Interviewer: A tyrosine stands out among the small residues of one helix in our target, a DUF4303 domain-containing protein from Limosilactobacillus reuteri.

The target is: MNSERVTTDELIIKINSFPKVYAVRNRTYGVCVYQDYESYKKDKASWFMNIDPKATSIAQPFGCNFEGWPEDWSDSDYWNMSVDEAFDMADYLQDMIANLIDRYIATPVFSRDETILSSVTKEALLHQLKGTINNKNLSAEAREACLKYAYGVFSTLCLERDYEATVKPERGVEIVFPN

The starting 71-residue minibinder is: MPISEEDKERLEKIHEELREKRKKGELTPEELKEAKKEHFEILKPYVKDDVDKVEKVFNFFLDIALALFKQ

The predicted pose of the binder on its target:
């Protein structure tokens, strides 16, 4: 029963753990979900779905706006897969995200703002740390200082067996925790 | 200006002490807070005009660390 509760932070992190799809908080529209990170980078208004943190149903007047699943998710060239495999991927993403949203909507609204970092993957944590450092308009020296502190504290809290995840190089600074 | 080898060693010593306490189950939230202060004081001379921004980032990272620690 407790494992079925989903906070807003968990919603974002779990969506971001699936192939391609990208979710981010928006002050006006709640959680905005994009077909992939590149779509977000090209046009921050290009989400195919947004979920109000107070939503009580997936139906539109109750807090979710959903215009349809991305057509590219069924495209074999998009995935570099066979036609049948691309359809299977689209079904997989749609089913996983829909089930996750159902669990989120079933979570009491006052419980959705609770942060539960124990359900966060190490990859999601590294992504947040890197994004914070890269988005603060810091000098190179200041970024190095922030990385040194992050390394010290998070390598302590995330024992070596949890350090295999790394932030993808295309997103800037790479953070690698030691084994 | 690159971080001196002496200051790198000071940081590594802090990290080693925190890891040993964590392995023994003796690490406290106050020690995490003190470690932030120690890192900030050692690194502050290297960050020049960005001191206030760096302190805010360290405080944010400490908040995350304390949340992870409670779990």

How does the binder meet that tyrosine?

Designer: It surrounds target Tyr149 with Lys36 and His39 from its second helix and Phe58 and Phe61 from its third. All structures and binding changes here are computed, not measured in a lab. Each candidate is compared with its parent, the best design so far.

Interviewer: Where does F58S stand relative to the parent?

Designer: Far behind in predicted binding. Binder Phe58 lies against target Ala145, Cys146 and Tyr149, and with serine no reliable complex emerges. A small polar side chain probably leaves that hydrophobic patch uncovered.

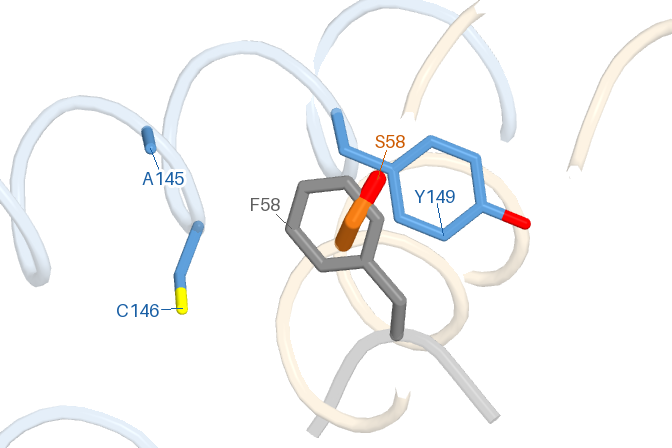
F58S beside target Ala145, Cys146 and Tyr149, with the old side chain gray, the new one orange and target residues blue. In every panel, a dashed line is a polar contact in that particular model; only those that persist from model to model count as bonds in the text.

Interviewer: Is the candidate with L43N and V54I a stronger binder or a weaker one?

Designer: A weaker one, by prediction. Binder position 43, in helix 2, still touches target Ala145, and position 54, in helix 3, still touches target Ala142 and Cys146. But the binder shifts, losing contacts with target Lys148 and Phe154. Either the added polarity or the added bulk could be responsible.

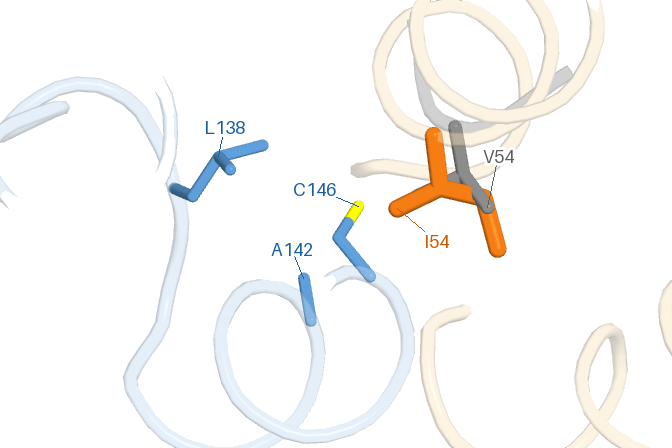
V54I beside target Leu138, Ala142 and Cys146.

Interviewer: Would ordering K36Q with A67G give me a better binder?

Designer: No, a much worse one is expected, with no dependable placement. Binder Lys36 rests on target Tyr149, while Ala67, in binder helix 3, only grazes target Leu117. Glutamine may cover the ring less well, or glycine may loosen the helix.

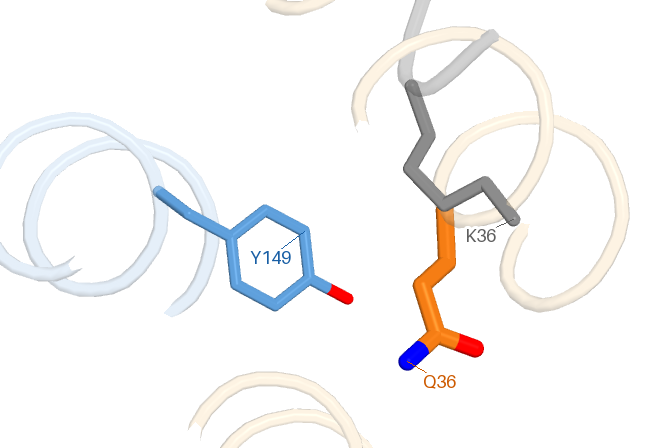
K36Q beside target Tyr149.

Interviewer: In which direction does L62W push binding?

Designer: Sharply downward in the prediction, leaving the binding mode uncertain. Leu62, in binder helix 3, only brushes target Tyr149, so lost contact explains little. Tryptophan may simply be too large there.

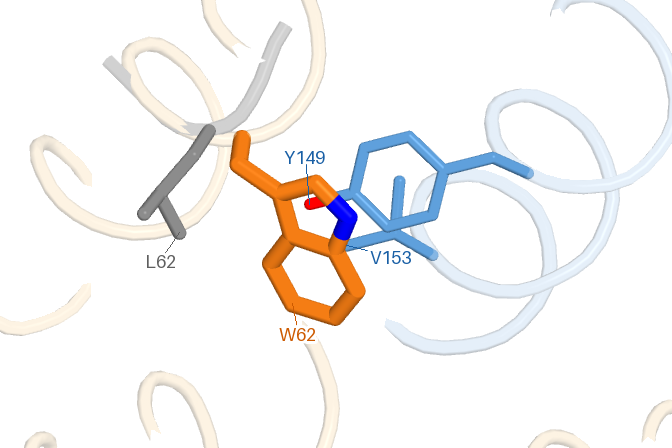
L62W beside target Tyr149 and Val153.

Interviewer: What do L43V and V54G together do to complex formation?

Designer: It is predicted to be strongly disfavoured, and no convincing arrangement appears. The parent's Leu43 and Val54 cover target Ala142, Ala145 and Cys146. Both mutations remove hydrophobic bulk and suit a helix less well, though their effects can't be separated.

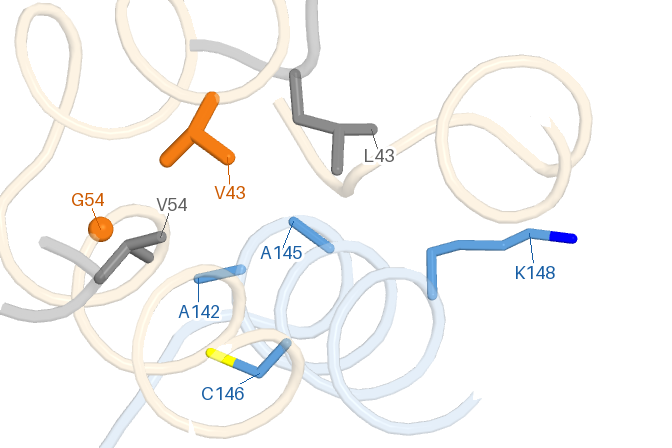
V54G and L43V beside target Ala142, Ala145, Cys146 and Lys148.

Interviewer: Does L43F with F60L hurt or help?

Designer: Neither, as modelled. Binder Phe43 keeps target Ala145 and also reaches Lys148. In binder helix 3, Leu60 meets target Thr132, where phenylalanine had no consistent partner. Meanwhile binder Lys53 loses its hydrogen bond to the backbone of target Asn137. Gains and losses may cancel, and the parent stays.

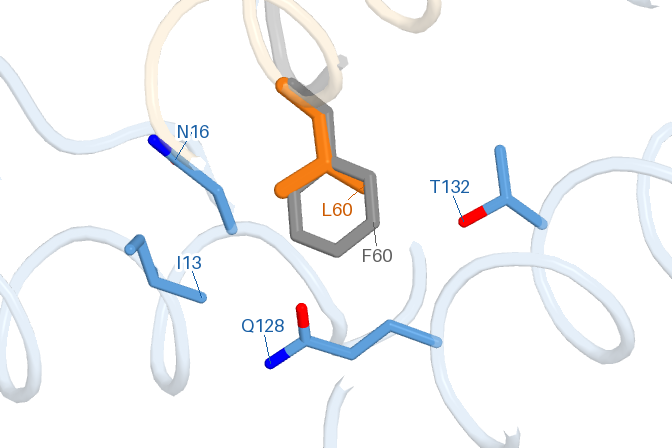
F60L beside target Ile13, Asn16, Gln128 and Thr132.

Interviewer: Where does R22E stand against the parent?

Designer: Far behind, computationally. Arg22, in binder helix 1, leans on target Leu157, and the glutamate candidate has no trustworthy fit. A shorter, negative side chain seems unsuitable, although that contact doesn't explain a charge preference.

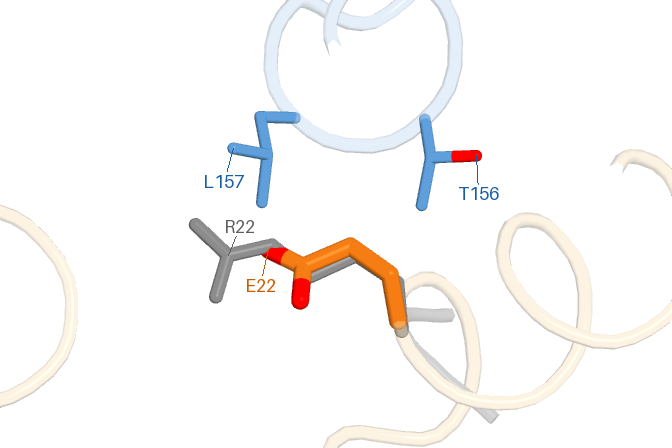
R22E beside target Thr156 and Leu157.

Interviewer: Which describes F61W better, stronger or weaker?

Designer: Weaker, in the model. Binder Phe61 sits among target Leu129, Tyr149, Ala150 and Phe154. Tryptophan trades Phe154 for target Leu125, Gln128 and Val153. The binder moves, its Ile64 and Leu68 also leave Phe154, and its Ile3 leaves target Lys148. The larger ring apparently fits at the expense of packing elsewhere.

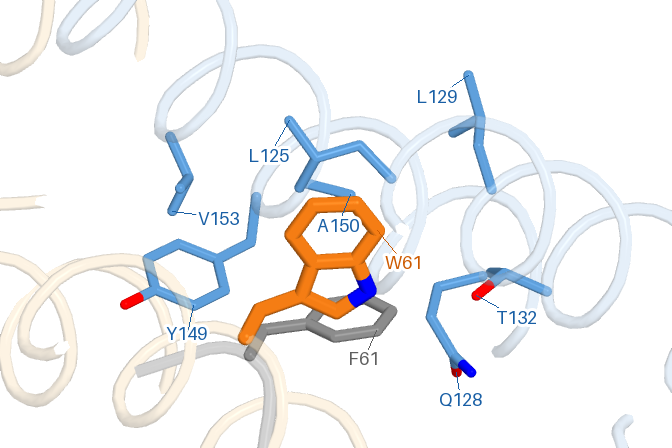
F61W among target Leu125, Gln128, Leu129, Thr132, Tyr149, Ala150 and Val153.

Interviewer: Would ordering K53F with V57I get me a better binder?

Designer: Yes, a better one is predicted, and it becomes the parent. Both mutations lie in binder helix 3. Phe53 gives up lysine's hydrogen bond to target Asn137 but keeps target Leu138 and adds Cys146, a nonpolar pair that plausibly suits a ring. Ile57 keeps target Cys146 and adds Gln128. Elsewhere, binder Phe60 gains target Ala124, while binder Phe61 and Ile64 lose target Phe154. This comparison alone can't credit either mutation.

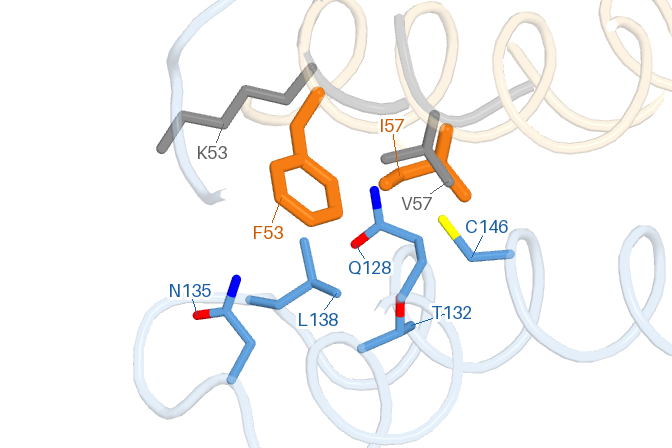
K53F and V57I beside target Gln128, Thr132, Asn135, Leu138 and Cys146.

Interviewer: Which way does R19V move binding?

Designer: Predicted binding stays about where it is, so the parent keeps Arg19. That helix 1 arginine hydrogen-bonds to target Ser155, whereas valine touches target Thr156. Binder Arg22 also loses its hydrogen bond to the Thr156 backbone. These bonds appear dispensable, or the new packing compensates.

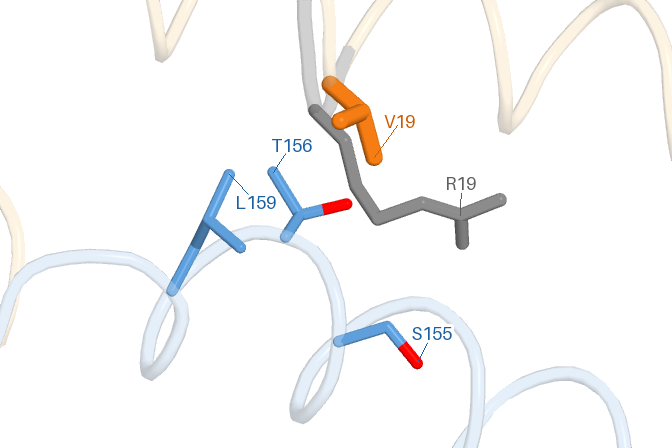
R19V beside target Ser155, Thr156 and Leu159.

Interviewer: What is the outlook for complex formation with R22K?

Designer: It is predicted to be favoured, and the mutation is carried forward. In this parent, Arg22 contacts target Thr156 and bonds to its backbone, while lysine lies against target Leu157 instead. Given the glutamate result, a long, positive side chain seems preferred, with the slimmer lysine perhaps fitting the leucine better.

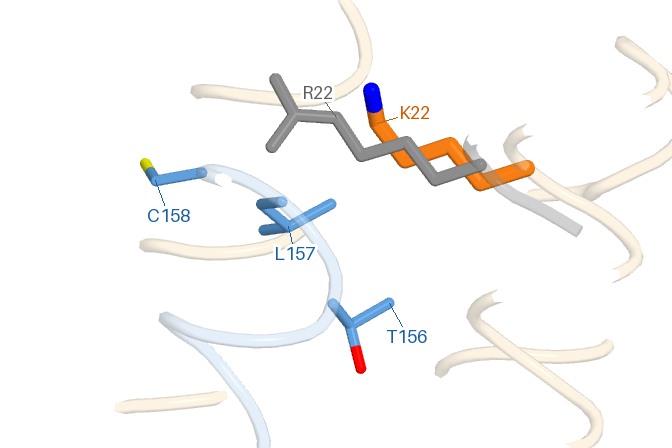
R22K beside target Thr156, Leu157 and Cys158.

Interviewer: Does I57V help or hurt?

Designer: It helps predicted binding, so the restored valine joins the parent. Binder position 57 keeps target Cys146 and releases Gln128, which binder Phe61 now touches, and binder Gln71 gains target Ile116. The smaller side chain may let helix 3 settle better. It also suggests that K53F drove the earlier paired gain.

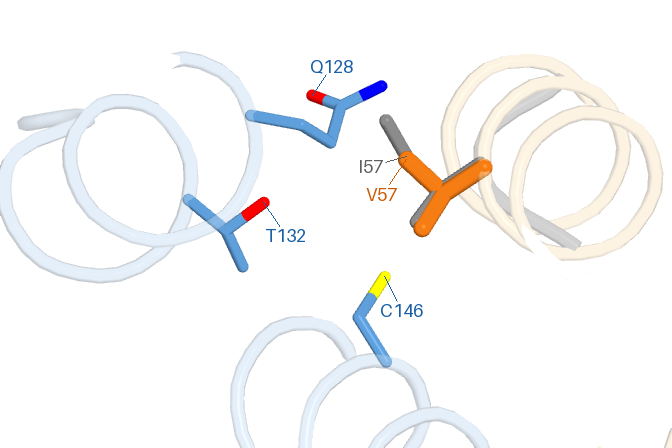
I57V beside target Gln128, Thr132 and Cys146.

Interviewer: Where does a candidate with I3R and D52L stand?

Designer: Far behind the parent in predicted binding. In the binder's opening loop, Arg3 replaces packing against target Glu144 with a salt bridge, but approaches the target's positive Lys148. In binder helix 3, Leu52 touches target Tyr37 and Glu38, removing aspartate's like-charge pairing with Glu38 but also its salt bridge to target Lys41. The new repulsion or the lost bridge could be the cost.

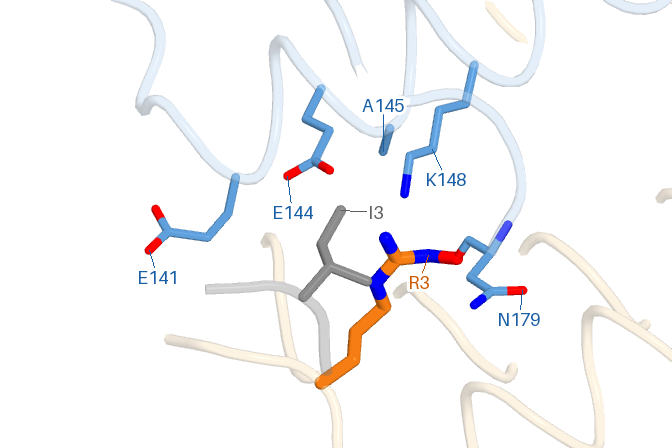
I3R beside target Glu141, Glu144, Ala145, Lys148 and Asn179.

Interviewer: Is I3T with E55A stronger or weaker?

Designer: Much weaker by prediction, without a credible bound structure. Binder Ile3 touches target Glu144, while Glu55, in binder helix 3, hydrogen-bonds to target Tyr37 and pairs with target Lys41. Alanine can make neither bond, but the threonine may share the blame.

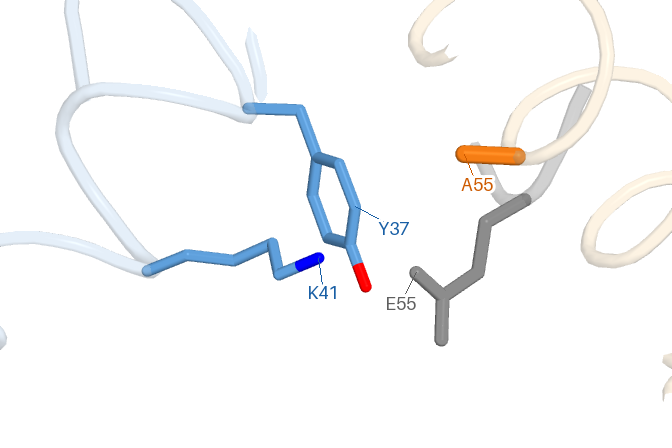
E55A beside target Tyr37 and Lys41.

Interviewer: Would ordering D63E improve on what I have?

Designer: No, expect a far worse binder. Either acid at this position in binder helix 3 only skims target Ile12, Ile13 and Asn16, so local contacts don't explain the drop. Elsewhere, binder Lys22, Phe53 and Phe60 lose target Leu157, Cys146 and Leu125, respectively.

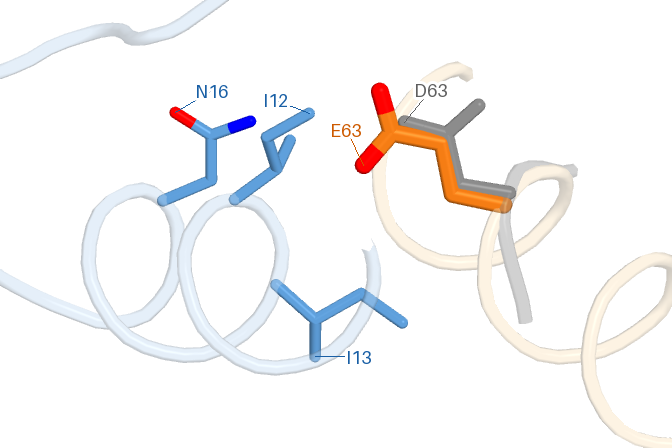
D63E beside target Ile12, Ile13 and Asn16.

Interviewer: Which design comes out best overall?

Designer: The one carrying R22K and K53F, predicted to bind far better than the start, with a confidently modelled interface.

Its sequence is: MPISEEDKERLEKIHEELREKKKKGELTPEELKEAKKEHFEILKPYVKDDVDFVEKVFNFFLDIALALFKQ

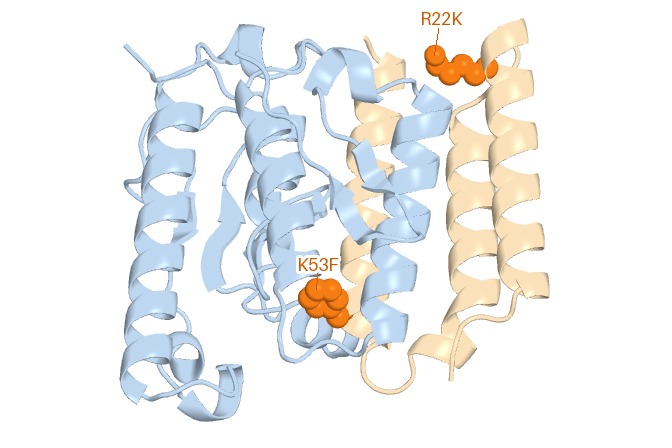
The final complex, with the target pale blue, the binder pale orange and the changed side chains, Lys22 and Phe53, as orange spheres.

Interviewer: What does this target want from a binder?

Designer: The predictions favour a hydrophobic face on binder helix 3. That means Phe53 against target Leu138 and Cys146, Phe58 and Phe61 around target Tyr149, and compact valines at 57 and probably 54. They favour lysine at binder position 22, while position 19 accepts arginine or valine. Binder Asp52 and Glu55 facing target Lys41, and a large hydrophobic residue at binder position 43, also look useful, though that evidence comes from paired mutations. On the binder, the predictions argue against serine at 58, tryptophan at 61 or 62, and glutamate at 22 or 63.